# Redesigning an antibody Fv against a bacterial PRC-barrel protein

The target was a PRC-barrel domain containing protein from Bradyrhizobium erythrophlei.

Target sequence: MSASSNGDKRGMNILRELHAAEQDLVGRTVVLTDGTAGTIDDVFLDDEHGLRISIRGHEGRWPISTVKHIES

Starting Fv, numbered sequentially along each chain: VH: QVQLVESGGGVVQPGRSLRLSCAASGFFFGYYRMHWVRQAPGKGLEWVAIIRAFSSHKYYADSVKGRFTISRDNSKNTLHLQMNSLRAEDTAIYYCARPLYYGGILSSGLDLAVWGQGTTVTVSS VL: QSVLTQPPSVSEAPRQRVTISCSGSSSIFGNDGANWYQQFPGKAPKLLIYYNNKRPSGVSDRFSGSKSGTSASLAISGLQSEDEAYYYCAARDSIRSTHVFGGGTKLTVL

Folding the sequences together gives this model.
């Protein structure tokens, strides 16, 4: 991680997009397709599925595709 | 070479303020979540605060909430802890720490792999 | 008082195996799992294990971690005198978006 952290323009673009997603999503209320609801706590990049979220007080990380409803 | 160096500790009376600094080098500082962790004499580790990338979010332990403010200056690669209304129980070695990875890659950032040597704060009358 | 509970001390003979426990709750371990730190007197902590069972580069495979339910465990095999140190577990408090360390365990190699 450390030695490879800034030598790749594609890598820096991914980090900027992850940071932008974090700023946009954390603090917003969501309802998932399985009925789980709450405040988005964090965002993650999953090597198989892309963007995932965590929800305050809930165990797990959910693919963004499982979000049914999101409030501003 | 990745390095963190804390400074700004000292001896102060209760109710006073101190500002700690942590100089970072050898990595892209702005994208890393940064932490303060303290350890009172003869006691265990106590997590104090986190600041996320580009100061997007800040979170504090209940013991310091409302009194301490974490901040960062990404242009100078420095992390800060403003400590107001200091109490005797704030006496500790204060470490800054960095996770293995950028925030959101593998964890929310409690995999603290890089630590400074610490700076000592003593609050006594 | 920490929400992560560790025994205050453990001891074991050289070349043996020791296990250090860390008890928490699902809201504590669920997002990032358990992390483990080694600390010698006067030194900064060193990360041994993250996300339950992963070792950073440079950490001996004598150290291993596991998690089952709301309990995590650090195992040290082939005990050596240089393993005598304090060991801390750590985890995320997902309700508060904060982090927490266990109270620490002193390992004595007999």
């Amino acid at each position: 991680m450390s030695a490879s952290s800034n030598g790749d323009k594609r890598g820096m673009n991914i980090l900027r997009e992850l940071h932008a997603a974090e700023q946009d999503l954390v603090g917003r209320t969501v309802v998932l397709t399985d009925g789980t609801a709450g405040t988005i706590d964090d965002v993650f990049l999953d090597d198989e599925h892309g963007l995932r979220i965590s929800i305050r007080g809930h165990e797990g990380r959910w693919p963004i595709s499982t979000v049914k409803h999101i409030e501003s | 070479q990745v390095q963190l160096v804390e400074s700004g500790g000292g001896v102060v009376q209760p109710g006073r303020s101190l500002r700690l600094s942590c100089a970072a080098s050898g990595f892209f500082f702005g994208y890393y979540r940064m932490h303060w962790v303290r350890q009172a004499p003869g006691k265990g580790l106590e997590w104090v605060a986190i600041i996320r990338a580009f100061s997007s979010h800040k979170y504090y332990a209940d013991s310091v909430k409302g009194r301490f403010t974490i901040s960062r200056d990404n242009s100078k690669n420095t992390l800060h802890l403003q400590m107001n209304s200091l109490r005797a129980e704030d006496t500790a070695i204060y470490y800054c720490a960095r996770p293995l990875y950028y925030g959101g890659i593998l964890s929310s950032g409690l995999d603290l792999a890089v630590w400074g040597q610490g700076t000592t704060v003593t609050v006594s009358s | 008082q920490s929400v992560l509970t560790q025994p205050p001390s453990v001891s074991e003979a050289p070349r043996q195996r020791v296990t250090i426990s860390c008890s928490g709750s699902s809201s504590i371990f669920g997002n990032d799992g358990a992390n483990w730190y080694q600390q010698f007197p006067g030194k900064a902590p060193k990360l041994l294990i993250y996300y339950n069972n992963k070792r950073p580069s440079g950490v001996s495979d004598r150290f291993s971690g596991s998690k089952s339910g709301t309990s995590a465990s650090l195992a040290i095999s082939g005990l050596q005198s240089e393993d005598e140190a304090y060991y801390y577990c750590a985890a995320r408090d997902s309700i508060r978006s904060t982090h927490v360390f266990g109270g620490g365990t002193k390992l004595t190699v007999l």

All structures and binding outcomes here are computed predictions, and none has been measured.

1. The first mutant changed VH Arg52 to Ser. This CDR-H2 arginine formed salt bridges with target Glu22 and Asp42 and hydrogen-bonded to the backbone of Asp41. The mutant was predicted to bind less avidly than the baseline, still the starting design, and was dropped. It could not be placed reliably on the target, probably because serine has neither the reach nor the charge to link two acids.

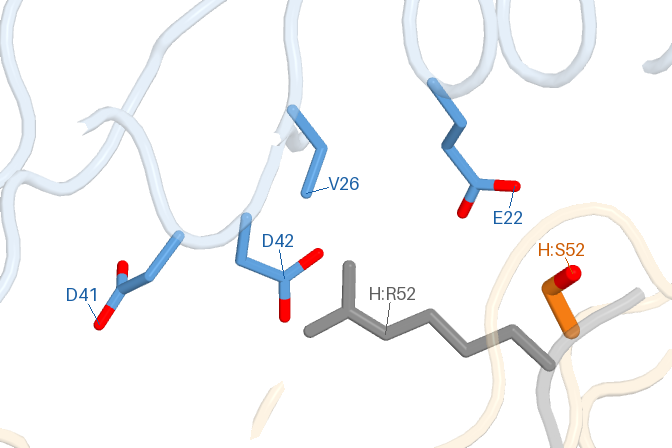
VH Arg52 to Ser with target Glu22, Val26, Asp41 and Asp42, showing the old side chain in gray, the new in orange and the target's residues in blue. In every panel, a dashed line is a polar contact in that particular model; the discussion ignores those that don't recur across predictions.

2. Next came VH Leu106 to Gly in CDR-H3, where the leucine's backbone hydrogen-bonded to target Arg61. The model said this strengthened the interface, and the mutant became the baseline. Gly106 only grazed target Leu45 and Arg61, while VH Phe28 picked up target Met1. These contacts hardly explain the gain, though glycine may have let the loop settle more comfortably.

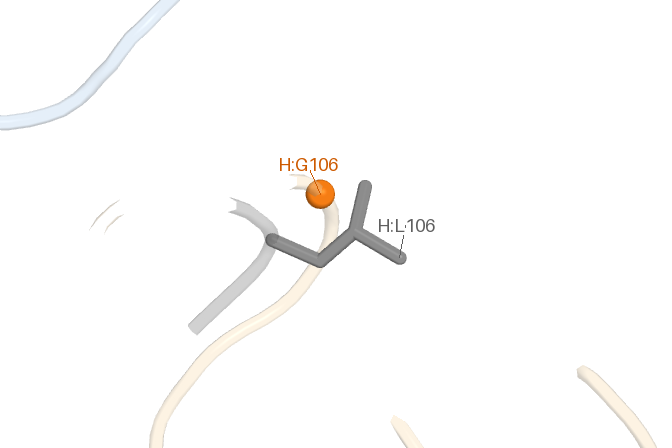
VH Leu106 to Gly, with no target residue near enough to draw.

3. This mutant paired VH Arg33 to Asn with VL Ser94 to Trp. Arg33, in CDR-H1, made a salt bridge with target Asp42, and Ser94, in CDR-L3, shared a backbone hydrogen bond with target Gly57. With both replacements made, the predicted interaction was badly undermined, and the baseline stayed. No dependable binding arrangement emerged. The lost charge, the bulky indole or both could have been responsible.

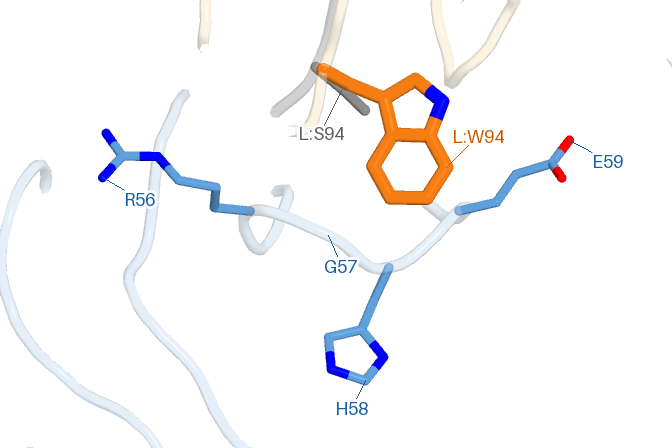
VL Ser94 to Trp with target Arg56, Gly57, His58 and Glu59.

4. VH Tyr59 to Asn, in CDR-H2, was combined with VL Ile95 to Asp, in CDR-L3. The tyrosine brushed target Val26 and Arg56, and the isoleucine brushed Arg56 and Gly57. The pair was computed to be highly unfavorable and was discarded. The complex could not be modelled with confidence. Such light contacts explain little, although either residue may have been supporting its own loop.

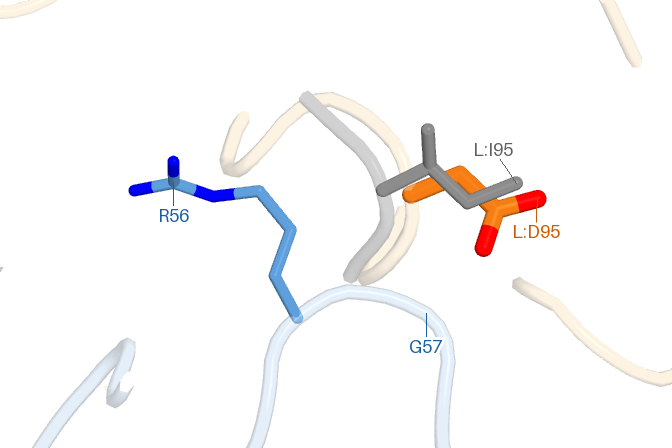
VL Ile95 to Asp, laid onto the baseline's pose, with target Arg56 and Gly57.

5. The next replacements were VL Gly30 to Leu and VL Ser97 to Gln. Gly30, in CDR-L1, skimmed target Glu59 and Gly60, while Ser97, in CDR-L3, hydrogen-bonded to target Asp41. Together they appeared to favor binding in the model, and both were carried forward. Leu30 lay against target Gly57, His58 and Glu59, and Gln97 both packed against and hydrogen-bonded to Arg56. Fuller coverage of this target loop probably outweighed two lost salt bridges, from VL Asp32 to target Arg61 and from VL Arg92 to target Asp42.

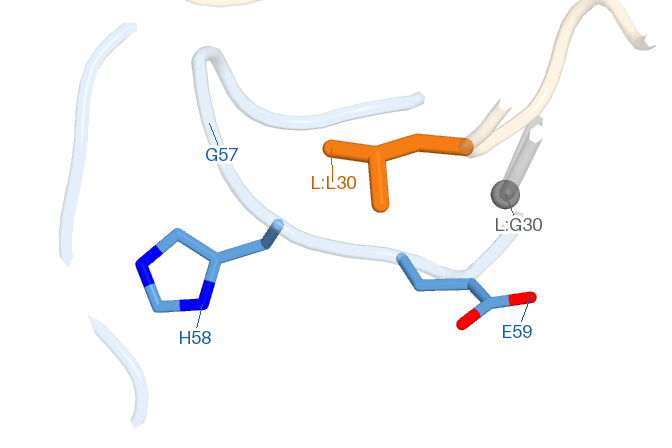
VL Gly30 to Leu with target Gly57, His58 and Glu59.

6. VH Gly103 to Ser added a side chain to a CDR-H3 position in faint contact with target Leu18. This mutant was expected to bind less avidly than the baseline and was set aside. The serine did hydrogen-bond to target Glu22, but VL Asn31, Ser94 and Ile95 each lost a hydrogen bond to the target. The added side chain may have nudged the whole Fv out of position.

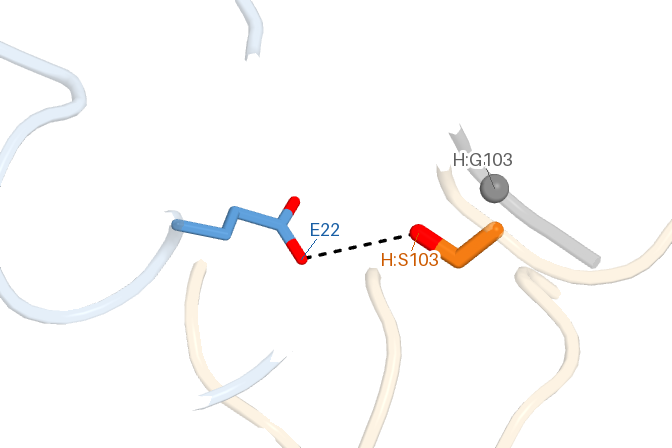
VH Gly103 to Ser with target Glu22.

7. Two CDR-L3 replacements followed, VL Arg92 to Leu and VL Ile95 to Pro. The arginine formed a salt bridge with target Asp41, and the isoleucine's backbone hydrogen-bonded to target Arg56. The model indicated a weaker interface, so neither was kept. Leu92 found no lasting contact, and Pro95 rested on target Gly57 without the backbone bond. Either lost polar contact could account for the decline.

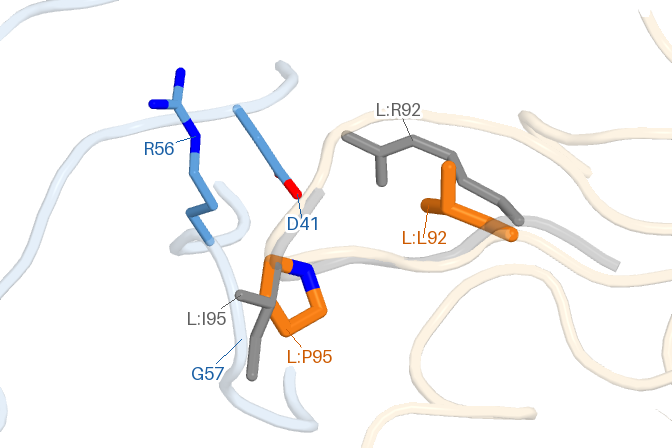
VL Ile95 to Pro and VL Arg92 to Leu with target Asp41, Arg56 and Gly57.

8. VH Arg52 to His came with VL Gln97 to Gly. Arg52 bridged target Glu22 and Asp42, and Gln97 held target Arg56. Once both were replaced, the modelled interaction was severely undermined, and the baseline stood. His52 packed against and hydrogen-bonded to Glu22 but no longer reached Asp41 or Asp42. Gly97 made no stable contact, and VL Ser94 and Ile95 lost their hydrogen bonds to the target. Loosening both chains at once likely explains the size of the drop.

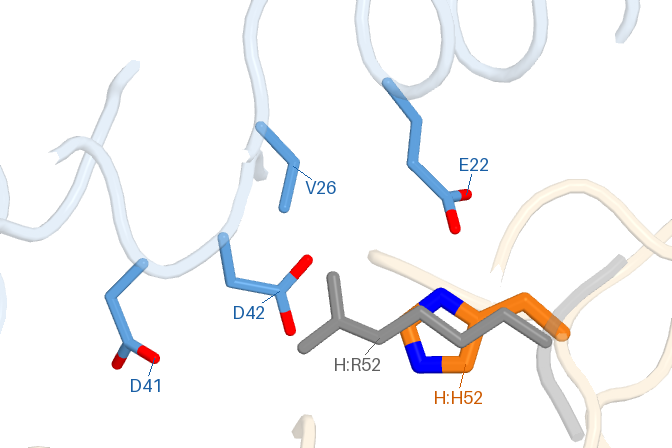
VH Arg52 to His with target Glu22, Val26, Asp41 and Asp42.

9. VL Ile95 to Thr was tested alone, at the position whose backbone bonded to target Arg56. The prediction was unfavorable, and isoleucine stayed. Threonine only brushed target Arg56 and Gly57, and VL Asn31 and Ser94 lost bonds to target Arg61 and Asp41, respectively. Since threonine offers the same backbone groups, the larger, nonpolar isoleucine may have helped hold the loop in place.

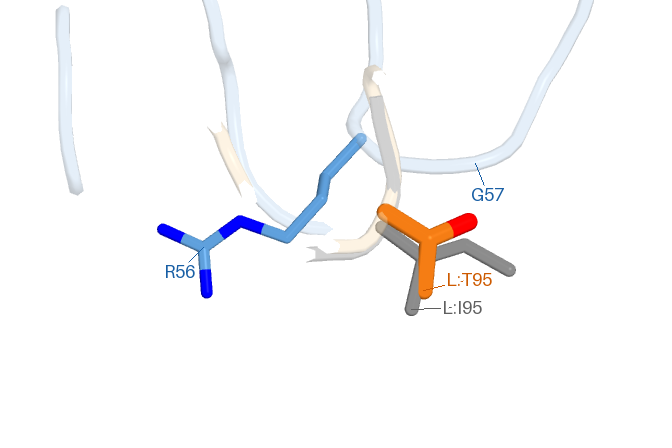
VL Ile95 to Thr with target Arg56 and Gly57.

10. This mutant reverted VL Leu30 to Gly and shortened VL Gln97 to Asn. The leucine covered target Gly57 to Glu59, and the glutamine engaged target Arg56. The combination appeared to disfavor binding in the model and was dropped. Both new residues made only glancing contacts. The salt bridges lost in mutant 5 returned, which suggests they were worth less than a close fit along the target loop.

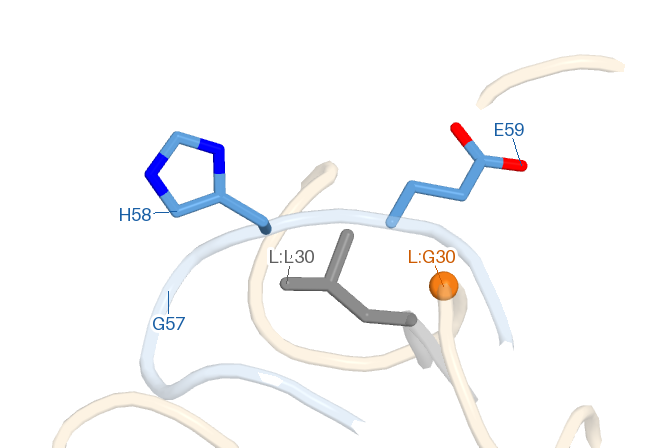
VL Leu30 to Gly with target Gly57, His58 and Glu59.

11. VH Arg52 to Tyr put an aromatic ring in place of the link to target Glu22, Asp42 and the Asp41 backbone. The mutant was predicted to bind less avidly than the baseline, which remained unchanged. Tyrosine leaned on Glu22 but reproduced none of the arginine's polar bonds. Given the earlier serine result, neither a small nor a large neutral residue seemed able to stand in for the charge.

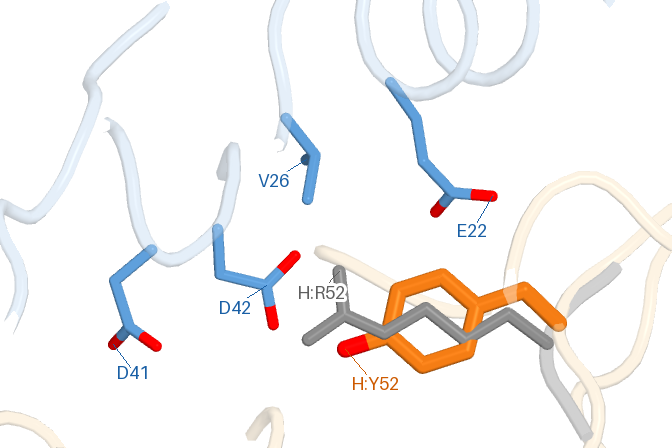
VH Arg52 to Tyr with target Glu22, Val26, Asp41 and Asp42.

12. VH Ala53 to Val enlarged a CDR-H2 residue that lightly touched target His19. The model said the interface held up about equally well, and alanine was retained. Valine packed against His19, as did VH Tyr31, while VH Ser56 lost contact with target Gln23. There was apparently room beside the target helix, but little to gain from filling it.

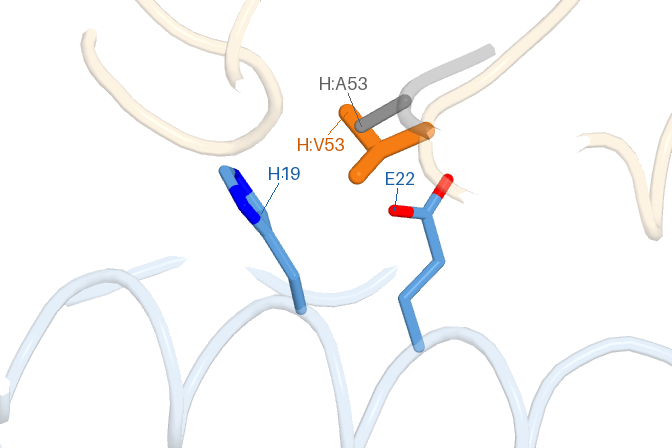
VH Ala53 to Val with target His19 and Glu22.

13. VH Arg33 to Tyr replaced a residue that now formed salt bridges with both target Glu22 and Asp42. With this replacement made, the predicted interaction was preserved at about the baseline's level, and the baseline stayed. Tyrosine hydrogen-bonded to Asp42, and VH Arg52 packed against that same aspartate. A neutral donor may have sufficed because Arg52 still supplied a positive charge nearby.

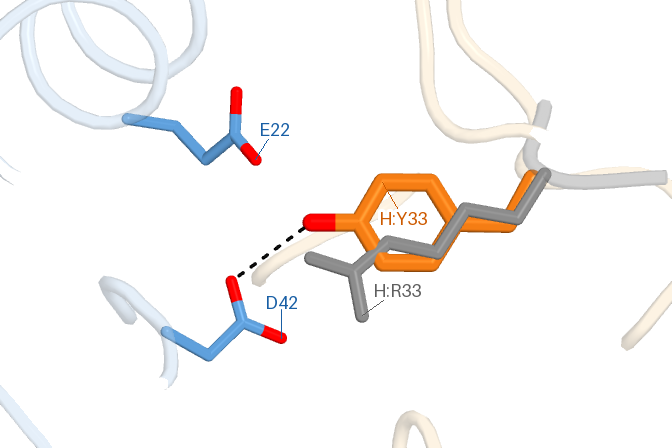
VH Arg33 to Tyr with target Glu22 and Asp42.

14. VH Tyr31 to His was paired with VH Ser108 to Asn. Tyr31, in CDR-H1, lay against target Met12, Leu15 and Arg16, while Ser108, in CDR-H3, had no consistent target contact. The pair was computed to be favorable and became the new baseline. His31 packed against target Leu15, Arg16 and His19 and hydrogen-bonded to His19, as did the backbone of VH Gly103. Asn108 hydrogen-bonded to target Asp42 and the Val43 backbone and packed against Asp42 and Phe44. Better polar matching to the helix and the strand probably helped, though the two contributions could not be separated.

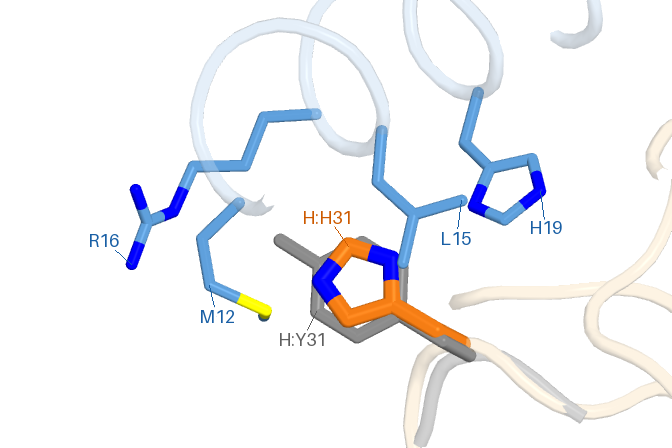
VH Tyr31 to His with target Met12, Leu15, Arg16 and His19.

15. VH Phe54 to Gln accompanied another try of VH Gly103 to Ser. Phe54, in CDR-H2, grazed target His19, and the Gly103 backbone hydrogen-bonded to it. Taken together, the replacements appeared to disfavor predicted binding and were not kept. Gln54 still only grazed His19, and Ser103 lost the backbone bond. VL Ser94 and Ile95 lost bonds as in mutant 6, making serine a plausible cause, although the glutamine may have contributed.

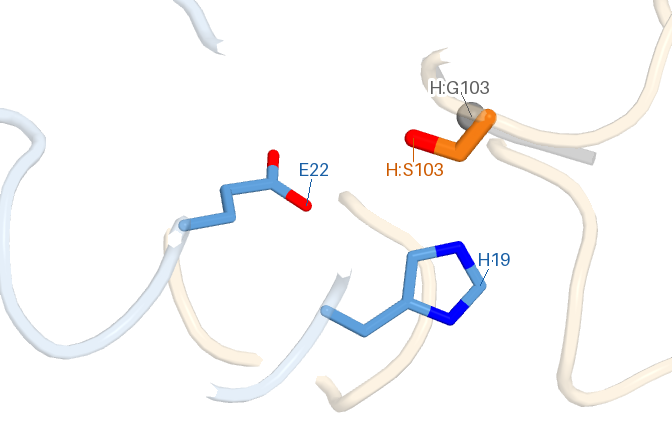
VH Gly103 to Ser with target His19 and Glu22.

16. VH Arg52 to Tyr and VH Ala53 to Val were then tried together. Arg52 held target Glu22, Asp41 and Asp42, and Ala53 rested on target His19. The mutant was expected to bind less avidly than the baseline and was dropped. Val53 kept the His19 contact and added a backbone hydrogen bond to Glu22, but Tyr52 merely packed against Glu22. The earlier single mutants point to the missing arginine as the likelier cause.

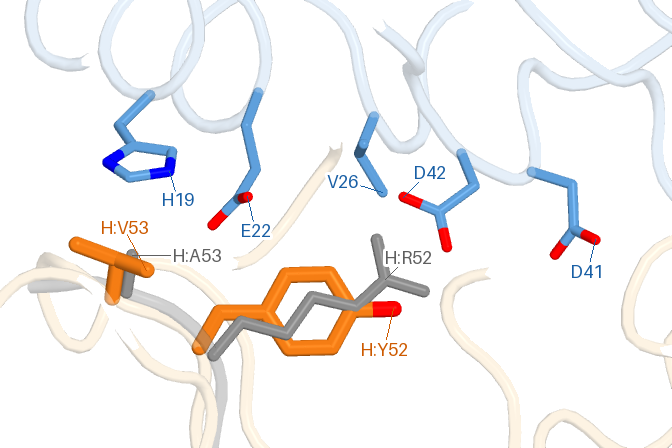
VH Arg52 to Tyr and VH Ala53 to Val with target His19, Glu22, Val26, Asp41 and Asp42.

17. VH His31 to Leu replaced the ring that packed against target Leu15, Arg16 and His19 and hydrogen-bonded to His19. The model said this weakened the interface, so histidine stayed. Leucine touched target Met12, Leu15 and His19, but the hydrogen bonds to His19 from both this position and VH Gly103 disappeared. Nonpolar packing alone seemed a poorer match for this stretch of helix.

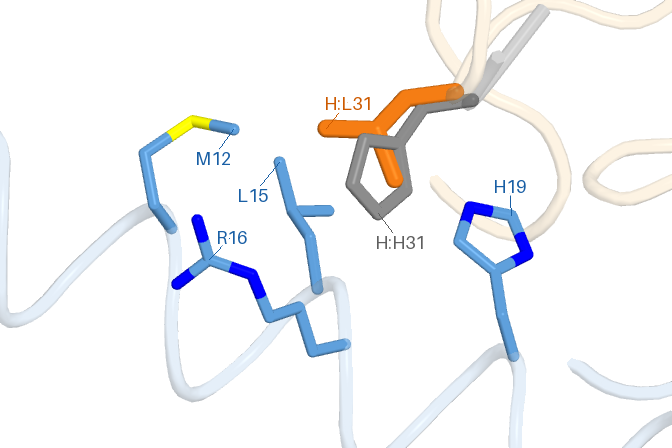
VH His31 to Leu with target Met12, Leu15, Arg16 and His19.

18. VH Ser56 to Ala removed the hydroxyl from a CDR-H2 residue lying against target Gln23. Once it was gone, the predicted interaction was sharply undermined, and the mutant was discarded. Alanine only skimmed target His19 and Gln23, and VH His31 lost its hold on target Arg16 and His19. The hydroxyl may have helped seat the VH loops on the helix, though its own contact does not explain so large an effect.

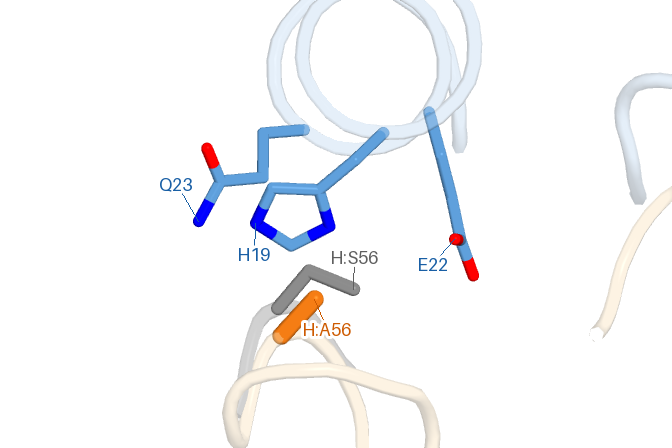
VH Ser56 to Ala with target His19, Glu22 and Gln23.

The best design overall was mutant 14, which had a confidently modelled interface and was predicted to bind far better than the start. It carried VH Tyr31 to His, Leu106 to Gly and Ser108 to Asn, along with VL Gly30 to Leu and Ser97 to Gln.

Final sequence: VH: QVQLVESGGGVVQPGRSLRLSCAASGFFFGHYRMHWVRQAPGKGLEWVAIIRAFSSHKYYADSVKGRFTISRDNSKNTLHLQMNSLRAEDTAIYYCARPLYYGGIGSNGLDLAVWGQGTTVTVSS VL: QSVLTQPPSVSEAPRQRVTISCSGSSSIFLNDGANWYQQFPGKAPKLLIYYNNKRPSGVSDRFSGSKSGTSASLAISGLQSEDEAYYYCAARDSIRQTHVFGGGTKLTVL

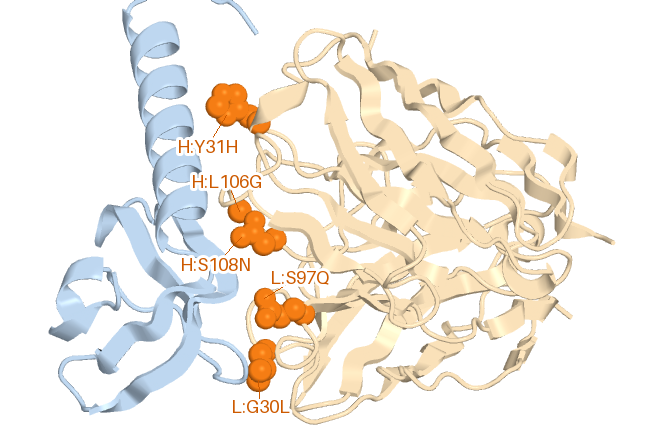
The whole final complex, with the target in pale blue, the binder in pale orange and the side chains that differ from the start as orange spheres.

For this target, the predictions favored a binder that engaged three regions. At the acidic patch of target Glu22, Asp41 and Asp42, they favored the long, positive VH Arg52, supported by arginine or tyrosine at VH 33. The best design also set VL Arg92 against Asp41 and the amide of VH Asn108 along the target strand from Asp42 to Phe44. On the target helix from Leu15 to Gln23, the predictions favored a hydrogen-bonding histidine over leucine at VH 31, serine over alanine at VH 56, and either alanine or valine at VH 53, with VH Tyr102 and Ile105 covering Leu15. Along the target loop from Arg56 to Arg61, they favored keeping VL Ile95 and pairing the nonpolar VL Leu30 with the long, polar VL Gln97.

Within CDR-H3, the predictions preferred glycine at both VH 103 and VH 106. They argued against replacing VH Arg52, removing the hydroxyl of VH Ser56, shrinking VL Leu30 and Gln97 together, or accepting one new hydrogen bond at the cost of several elsewhere.